# A nanobody against an RBP11-like dimerisation domain

The target is a protein containing a DNA-directed RNA polymerase RBP11-like dimerisation domain, from Opisthokonta. The binder is a nanobody of 124 residues.

Target sequence: MTMNNDELREEFPRLKRVNEYQVSIGNEDHTLMNILRYSINKKCEDVEYCGYTIPHPSEQISLFNVQFRESYKQNSENVYAALIEGLEGVEMIGKRLLEEIENFNK

Starting nanobody: QVQLVESGGGLVQAGGSLRLSCAASRRLDDFKDMAWFRQAPGKEREFVAKIRLRYEYPTYGDSVKGRFTISRDKGKNTVYLQMDSLKPEDTAVYYCAASRNNRFSWRPDYFDYWGQGTQVTVSS

Structure prediction before any mutation:
Amino acid sequence: MTMNNDELREEFPRLKRVNEYQVSIGNEDHTLMNILRYSINKKCEDVEYCGYTIPHPSEQISLFNVQFRESYKQNSENVYAALIEGLEGVEMIGKRLLEEIENFNK
Amino acid sequence: QVQLVESGGGLVQAGGSLRLSCAASRRLDDFKDMAWFRQAPGKEREFVAKIRLRYEYPTYGDSVKGRFTISRDKGKNTVYLQMDSLKPEDTAVYYCAASRNNRFSWRPDYFDYWGQGTQVTVSS
């Protein structure tokens, strides 16, 4: 297998810790980031601010922020906990719509 | 009806270890989260550890991080709290809690089911 410089810049794990507020997510853009932001804001009571940026759109890397209301909860492990909650919320949106489509055909 | 039963509490010297167990009357996969809280006399209930059961992902209170480990049993409807390097300030009644709540929080009022507690006493 031969890799060029662009392929070498792709991180083997797509999800990386940046700091206590922020992770980077490779090969994702506004599509996932917007619904993930929406889901976290709906589900995570302890989150004060949730947002993202795409600093270099051509490089397909998104920086995702989660800030908690209480500073003592502000760490990467809790950011990951919020991400898990948000991602499961995204999954549930799809499952609910599939169920409604199936019921509609009755 | 959901029942949670804690066990494994007791008296231990500082620096020692204990493992608490929480047995649920239902399958663990029926819950979203299970957690341990503790309450010392005259204090409010304090978050200790929580596990997101589907992904077995734990989070910890700052005072216990690096010393305590929450886990789920592979086959039984049981969650564990391994407590190492115990300190006198860990002395409390430890409560198991479980939630199906769609909201995400570390606060006690987001947990739907509670055990009766087990006493842990750490002597100096």
């Amino acid at each position: 297998m031969t890799m060029n410089n662009d392929e070498l810049r792709e991180e083997f794990p797509r999800l990386k810790r940046v700091n206590e507020y922020q992770v980077s997510i490779g090969n994702e853009d506004h599509t996932l980031m917007n619904i993930l932001r929406y889901s976290i804001n709906k589900k995570c009571e302890d989150v004060e601010y949730c947002g993202y940026t795409i600093p270099h759109p051509s490089e397909q890397i998104s920086l995702f922020n989660v800030q908690f209301r209480e500073s003592y909860k502000q760490n990467s492990e809790n950011v990951y906990a919020a991400l898990i909650e948000g991602l499961e919320g995204v999954e549930m949106i799809g499952k609910r719509l599939l169920e409604e489509i199936e019921n509609f055909n009755k | 009806q959901v029942q949670l039963v804690e066990s494994g509490g007791g008296l231990v010297q500082a620096g020692g270890s204990l493992r608490l167990s929480c047995a649920a009357s239902r399958r663990l996969d029926d819950f979203k989260d299970m957690a341990w809280f503790r309450q010392a006399p005259g204090k409010e209930r304090e978050f200790v550890a929580k596990i997101r059961l589907r992904y077995e992902y734990p989070t910890y209170g700052d005072s216990v991080k690096g010393r305590f480990t929450i886990s789920r049993d592979k086959g039984k409807n049981t969650v564990y709290l391994q407590m190492d390097s115990l300190k006198p300030e860990d002395t409390a009644v430890y409560y198991c809690a479980a939630s199906r709540n769609n909201r995400f929080s570390w606060r006690p009022d987001y947990f739907d089911y509670w055990g009766q507690g087990t006493q842990v006493t750490v002597s100096s």

The site on the target has two main parts. One runs from Lys43, at the end of a helix, into a loop bearing Cys44, Glu45 and Asp46. The other is a helical face where Tyr80, Ala81 and Ile84 lie among the acidic Glu77, Glu85, Glu88 and Glu91.

Numbering is sequential along each chain and follows no antibody scheme, and every swap is made in the nanobody. The structures and binding effects described here, however plausible, are computed predictions and have not been measured.

## Round 1: Ser105Ile

Set against the starting design, the Ser105Ile variant is predicted to be far inferior. Ser105, in CDR3, hydrogen-bonds to the target's Asp46, whereas the variant cannot be placed reliably on the target. Isoleucine has no hydroxyl, and its branched bulk probably suits this acidic loop poorly. Serine stays.

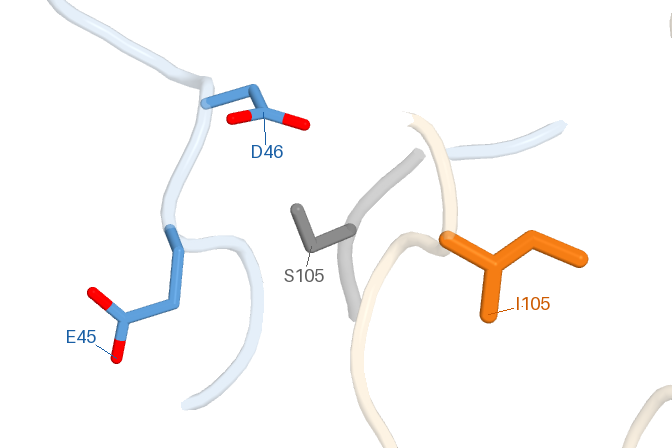
Ser105Ile is overlaid on the earlier pose, with the old side chain gray, the new one orange and target Glu45 and Asp46 blue. Dashes in these pictures mark polar contacts in a single prediction; the text goes by what most predictions agree on, which may be fewer bonds.

## Round 2: Phe104Leu

In brief, the prediction for Phe104Leu is much worse. Phe104, in CDR3, makes backbone hydrogen bonds with the target's Lys43 and Glu45 and rests against Cys44, Ala81 and Glu85, joining both parts of the site. Leucine yields no dependable binding geometry, perhaps because it fills that junction less well, and is set aside.

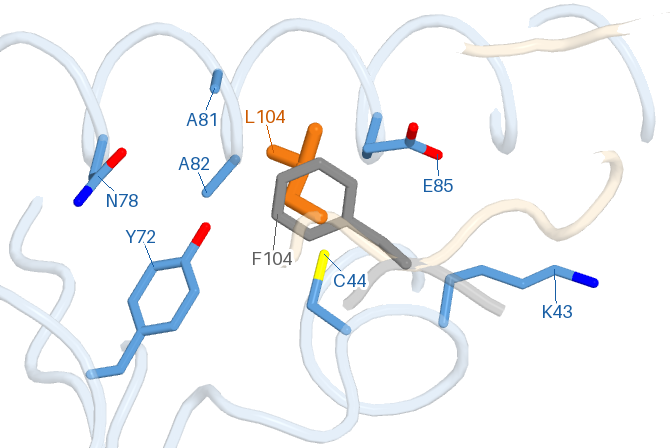
Phe104Leu is shown with target residues including Lys43, Cys44, Ala81 and Glu85.

## Round 3: Arg52Asn

The predicted grip of the Arg52Asn variant tightens. Arg52, in CDR2, lies against the target's Ile84 and forms salt bridges with Glu85 and Glu88. Asparagine makes only a hydrogen bond to Glu85, but the binder's Lys32 now pairs with Glu88, while its Asp33 comes near the like-charged Glu85.

The shorter side chain may let its neighbours settle more comfortably, which could outweigh the lost salt bridges. Asn52 is carried forward.

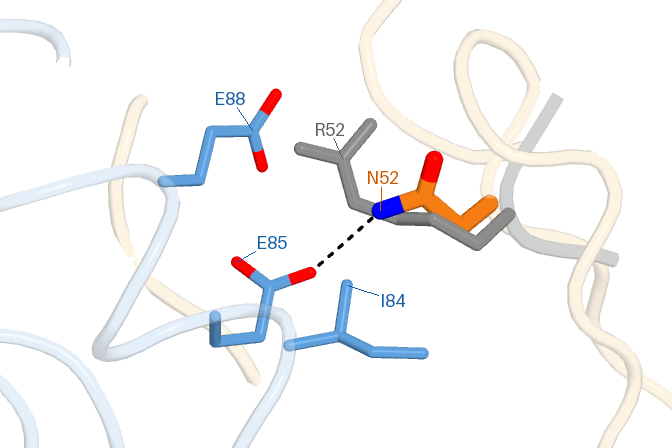
Arg52Asn is shown with target Ile84, Glu85 and Glu88.

## Round 4: Tyr55His/Asn102Asp

Modelled binding under Tyr55His/Asn102Asp is improved. In CDR2, histidine keeps tyrosine's contact with the target's Ile84 and adds packing and a hydrogen bond with Glu88, to which the binder's Asn52 now also bonds. In CDR3, residue 102 retains its backbone hydrogen bond to the target's Lys43.

A small polar ring plausibly suits the border between nonpolar and acidic surface, and aspartate may benefit from the nearby lysine. Their contributions cannot be separated, and both are carried forward.

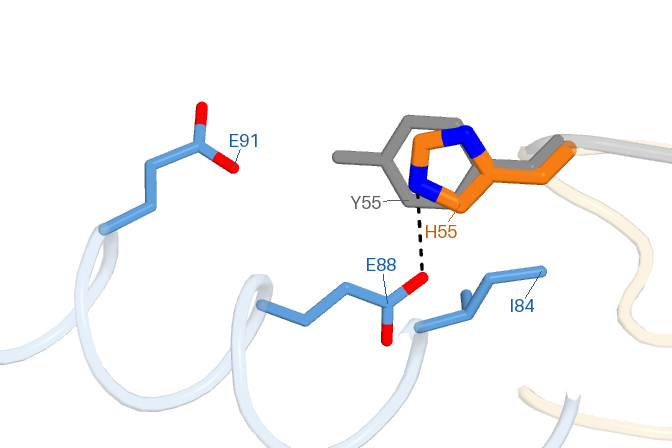
Tyr55His is shown with target Ile84, Glu88 and Glu91.

## Round 5: Phe104Leu

Phe104Leu, made in this new background, is set against the best design so far, and its computed binding is inferior. Leucine keeps phenylalanine's contacts and also reaches the target's Ala82. The binder's Asp102 gains a salt bridge to Lys43 and its Trp106 meets Ala81, while its Asn52 loses the bond to Glu85 and its Asp33 is no longer near that acid.

These contacts do not readily explain the decline, though a flat ring may simply fit better. Phenylalanine stays.

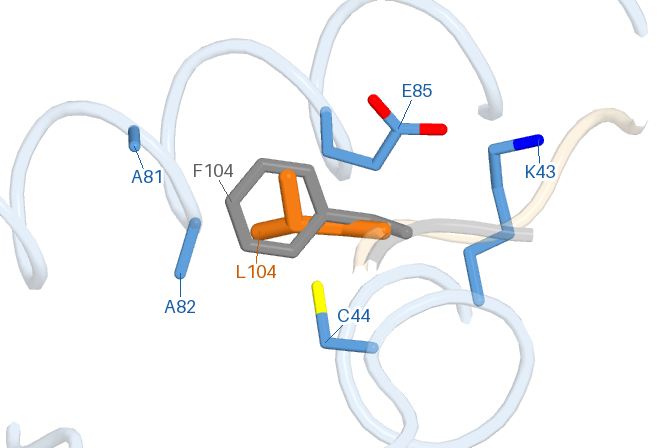
Phe104Leu is shown with target Lys43, Cys44, Ala81, Ala82 and Glu85.

## Round 6: Tyr57Phe/Trp106Tyr

The computed verdict on Tyr57Phe/Trp106Tyr is far worse. Without its hydroxyl, residue 57 in CDR2 still covers the target's Tyr80, Ala81 and Ile84, but no longer touches Glu77 or bonds to its backbone. In CDR3, Tyr106 keeps the backbone bond to the target's Asp46 and the contact with Lys73, but gives up tryptophan's packing against Asp46, Phe68 and Asn78. Either loss could be responsible, and neither swap is kept.

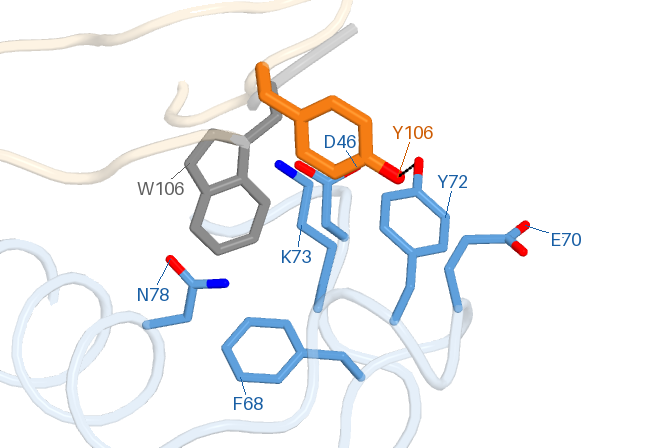
Trp106Tyr is shown with target residues including Asp46, Phe68, Lys73 and Asn78.

## Round 7: Tyr57Ser/Asp102Glu

The modelled grip of the Tyr57Ser/Asp102Glu variant loosens sharply. Serine only grazes the target's Ile84, where tyrosine spans a stretch of helix, and Glu102 scarcely reaches Lys43, losing the backbone bond. The nanobody shifts, separating its Lys32 from the target's Glu88 and its Phe104 from Ala81. The missing ring is a plausible cause, but Glu102 may contribute. Both swaps are dropped.

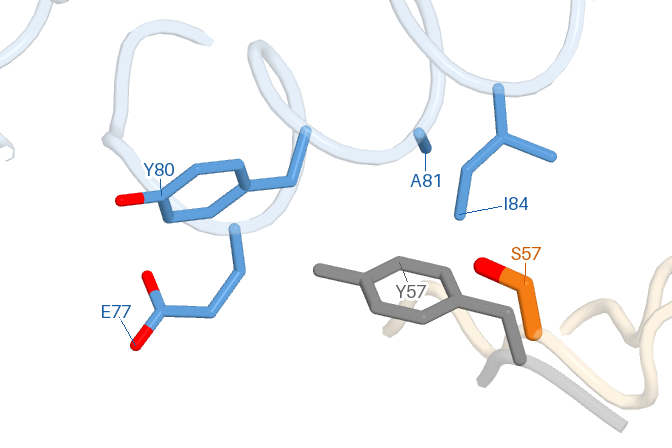
Tyr57Ser is shown with target Glu77, Tyr80, Ala81 and Ile84.

## Round 8: Tyr57Arg

Predicted binding under Tyr57Arg is severely impaired, and no trustworthy complex emerges. Arginine might seem a natural partner for the target's Glu77, but tyrosine bonds to that residue's backbone and otherwise covers largely nonpolar surface. A flexible, charged chain is probably a poor substitute, and tyrosine stays.

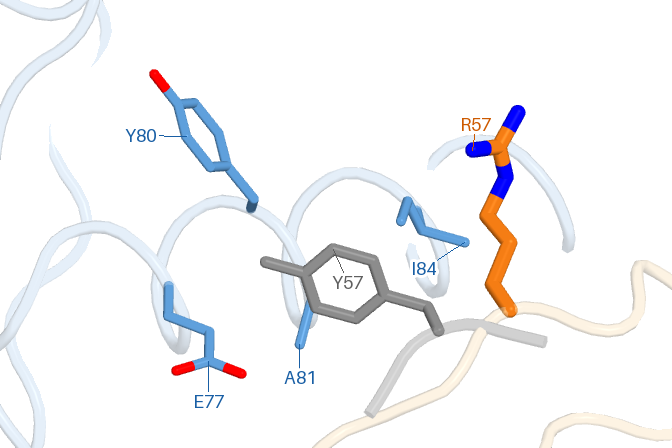
Tyr57Arg is shown with target Glu77, Tyr80, Ala81 and Ile84.

## Round 9: Phe104Asp

Compared with the best design so far, Phe104Asp is expected to bind far less well. The variant has no well-defined position on the target. Aspartate would put a small, charged group where the ring meets the target's Cys44, Ala81 and Glu85, probably losing packing and adding repulsion. It is discarded.

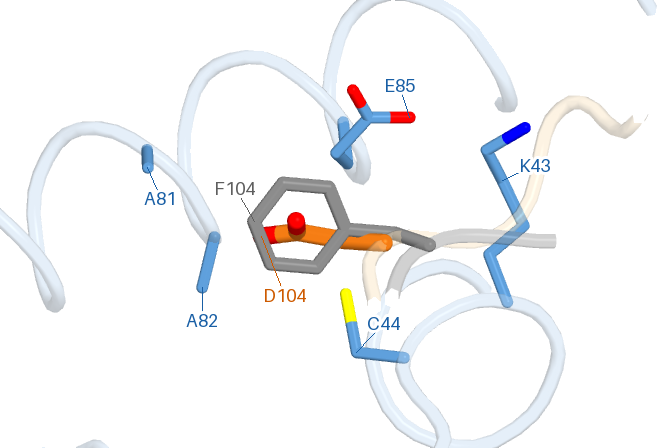
Phe104Asp is overlaid on the earlier pose beside target Lys43, Cys44, Ala81, Ala82 and Glu85.

## Round 10: Phe104Trp

In a word, the prediction for Phe104Trp is better. Tryptophan preserves the backbone bonds to the target's Lys43 and Glu45 and the packing against Cys44, Ala81 and Glu85, and it adds a hydrogen bond to Glu85. Indole combines a broad aromatic face with an NH donor, which appears to suit a nonpolar patch edged by an acid. Trp104 is carried forward.

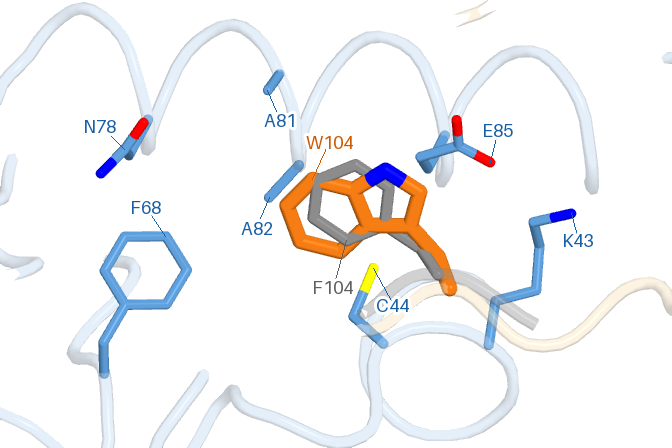
Phe104Trp is shown with target residues including Lys43, Cys44, Ala81 and Glu85.

## Round 11: Lys32Arg/Arg107Trp

The computed grip of the Lys32Arg/Arg107Trp variant loosens greatly. Beforehand, Lys32 in CDR1 pairs with the target's Glu85 and Glu88, despite lying near Lys43, and Arg107 in CDR3 merely brushes Asp46. The variant gives no reliable arrangement in which to trace new contacts. Either bulkier group may fit poorly, and neither is kept.

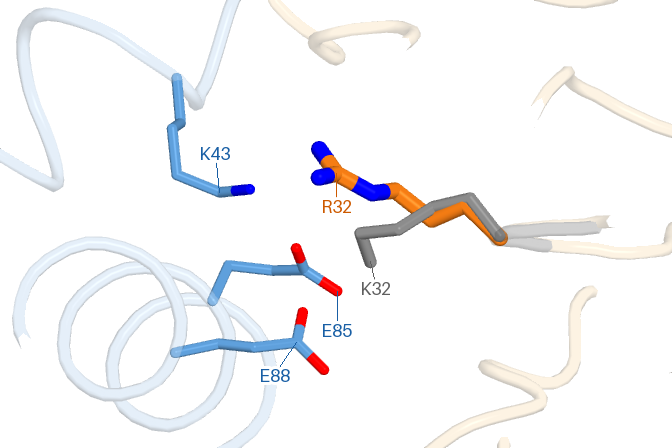
Lys32Arg is overlaid on the earlier pose beside target Lys43, Glu85 and Glu88.

## Round 12: Asp33Asn/Arg54Tyr

Binding under Asp33Asn/Arg54Tyr is predicted to be strongly impaired. Asn33, in CDR1, removes a like charge near the target's Glu85. Tyr54, in CDR2, trades arginine's salt bridge with Glu91 for a hydrogen bond and leans on Glu88.

Elsewhere, the binder's Arg107 gains a salt bridge to Asp46, but its Lys32 parts from Glu85 and Lys43, and its His55 loses the bond to Glu88. Disturbance of these neighbours may outweigh the local gains. Both swaps are dropped.

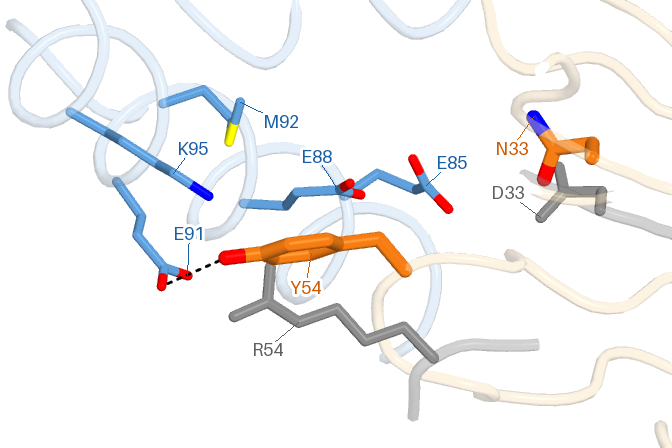
Asp33Asn/Arg54Tyr is shown with target Glu85, Glu88, Glu91, Met92 and Lys95.

## Round 13: Arg103Leu

Against the best design so far, the modelled binding of Arg103Leu is far inferior. Arg103, in CDR3, lies along the target's Glu45 and forms a salt bridge with it. Leucine cannot supply that charge, which may be why the variant finds no convincing placement. Arginine stays.

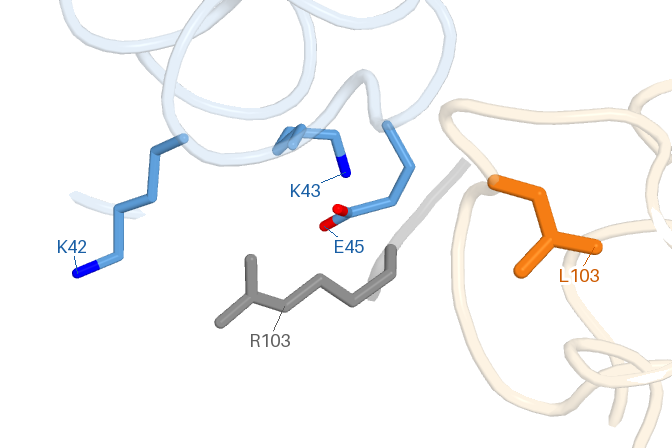
Arg103Leu is overlaid on the earlier pose beside target Lys42, Lys43 and Glu45.

## Round 14: Arg103Phe

Summed up briefly, Arg103Phe is predicted to be much worse. Phenylalanine still rests on the target's Glu45, but the salt bridge is gone, the nanobody moves, and its Ser105 loses packing against the same glutamate. Together with the leucine result, this suggests that nonpolar contact cannot replace charge pairing here. The swap is discarded.

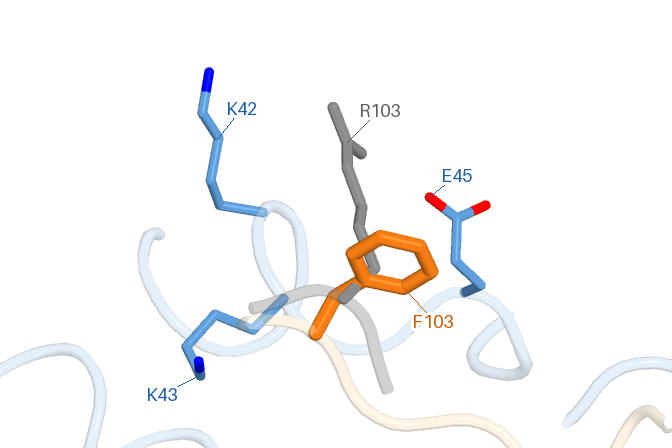
Arg103Phe is shown with target Lys42, Lys43 and Glu45.

## Round 15: Lys32Asn/Arg54Trp

The expected grip of the Lys32Asn/Arg54Trp variant loosens drastically, and its bound geometry is uncertain. The swaps remove the charges that pair with the target's Glu85, Glu88 and Glu91. Weaker attraction to the acidic helix is a reasonable inference, although the two positions need not matter equally. Neither swap is kept.

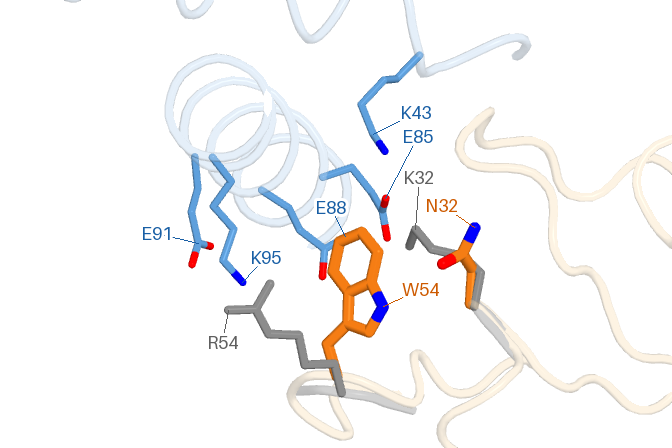
Lys32Asn/Arg54Trp is overlaid on the earlier pose beside target Lys43, Glu85, Glu88, Glu91 and Lys95.

## Round 16: Thr59Gln

Computed binding under Thr59Gln is impaired. Thr59, in CDR2, only skims the target's Asn78 and Ala81, whereas glutamine presses against Ala81. The binder's Trp104 gains contact with Phe68 and Ala82 but loses its hydrogen bond to Glu85. The longer side chain may thus add packing at the expense of a more useful polar bond. Threonine stays.

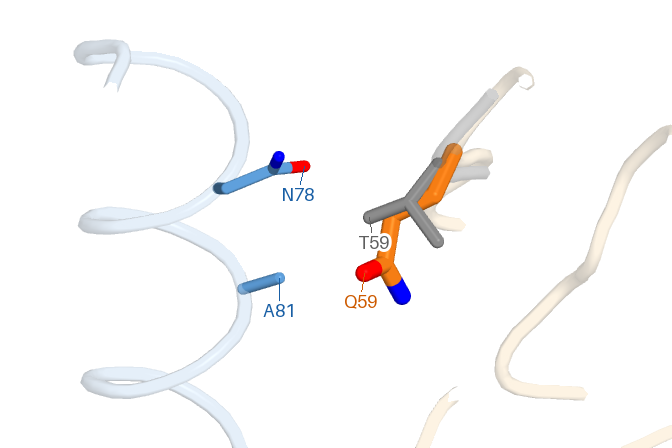
Thr59Gln is shown with target Asn78 and Ala81.

## Round 17: Tyr57Leu

Set beside the best design so far, Tyr57Leu is predicted to be far inferior. Leucine keeps contact with the target's Ala81 and Ile84 but loses Tyr80 and the bond to the Glu77 backbone. A new contact between the binder's Trp104 and the target's Ala82 does not compensate. Hydrophobicity alone seems insufficient here, and tyrosine stays.

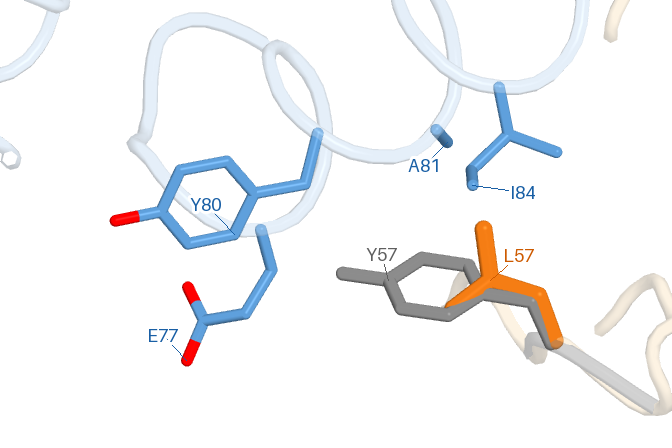
Tyr57Leu is shown with target Glu77, Tyr80, Ala81 and Ile84.

## Round 18: Arg54Asn

In a word, the prediction for Arg54Asn is neutral. Arg54 pairs with the target's Glu91 but also lies near the positive Lys95. Asparagine gives up both and has only a glancing contact with Glu88, so lost attraction and relieved repulsion may roughly cancel. The swap is not adopted.

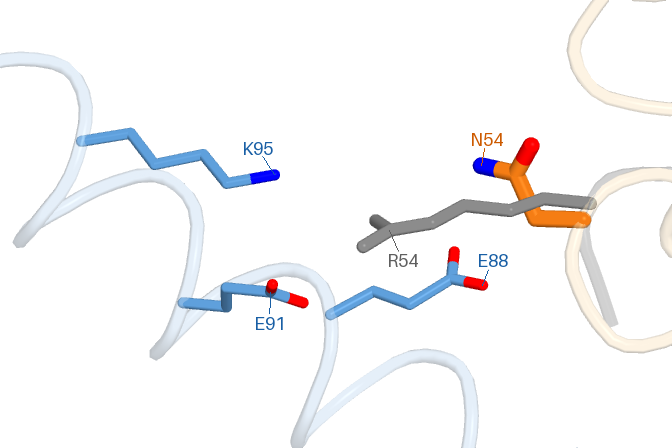
Arg54Asn is shown with target Glu88, Glu91 and Lys95.

## The resulting design

The best design overall carries Arg52Asn/Tyr55His/Asn102Asp/Phe104Trp. It is predicted to bind far better than the starting nanobody, and its interface is modelled with confidence.

Final sequence: QVQLVESGGGLVQAGGSLRLSCAASRRLDDFKDMAWFRQAPGKEREFVAKINLRHEYPTYGDSVKGRFTISRDKGKNTVYLQMDSLKPEDTAVYYCAASRNDRWSWRPDYFDYWGQGTQVTVSS

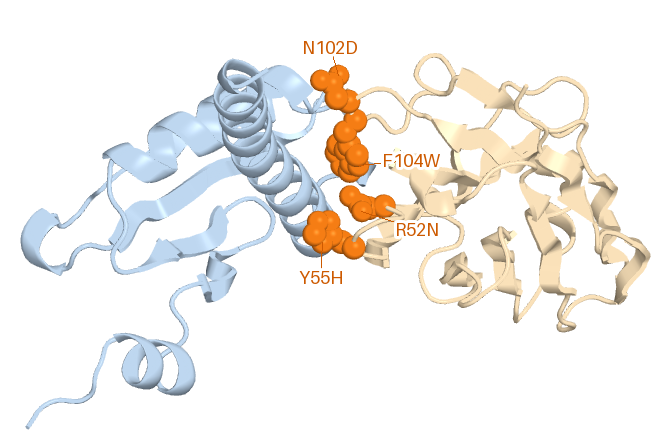
The final complex has the target in pale blue and the nanobody in pale orange, with side chains that differ from the start as orange spheres.

## What this target asks of a binder

At the target's acidic loop, the predictions favor a CDR3 with a positive Arg103 beside Glu45, a small hydroxyl-bearing Ser105 beside Asp46, and a large aromatic residue between them. Tryptophan fares best at position 104, probably because it both packs and bonds to the target's Glu85. The binder's Trp106 also packs broadly, though it is never changed alone.

On the helix, the predictions favor Tyr57 in the binder, with its ring over the nonpolar patch and its hydroxyl at the backbone of the target's Glu77. They prefer a compact, polar asparagine to arginine at binder position 52, and support His55 and Asp102 as a pair. The binder's Lys32 appears worth keeping opposite Glu85 and Glu88, although the evidence comes from paired swaps, whereas position 54 can give up its charge for asparagine with little predicted effect.

The changes to avoid, on these predictions, are nonpolar replacements at binder positions 103 and 105, leucine or aspartate at 104, a nonaromatic residue at 57, and the longer glutamine at 59. An extra contact or salt bridge is no assurance of better predicted binding, so each should be weighed against what it disturbs nearby.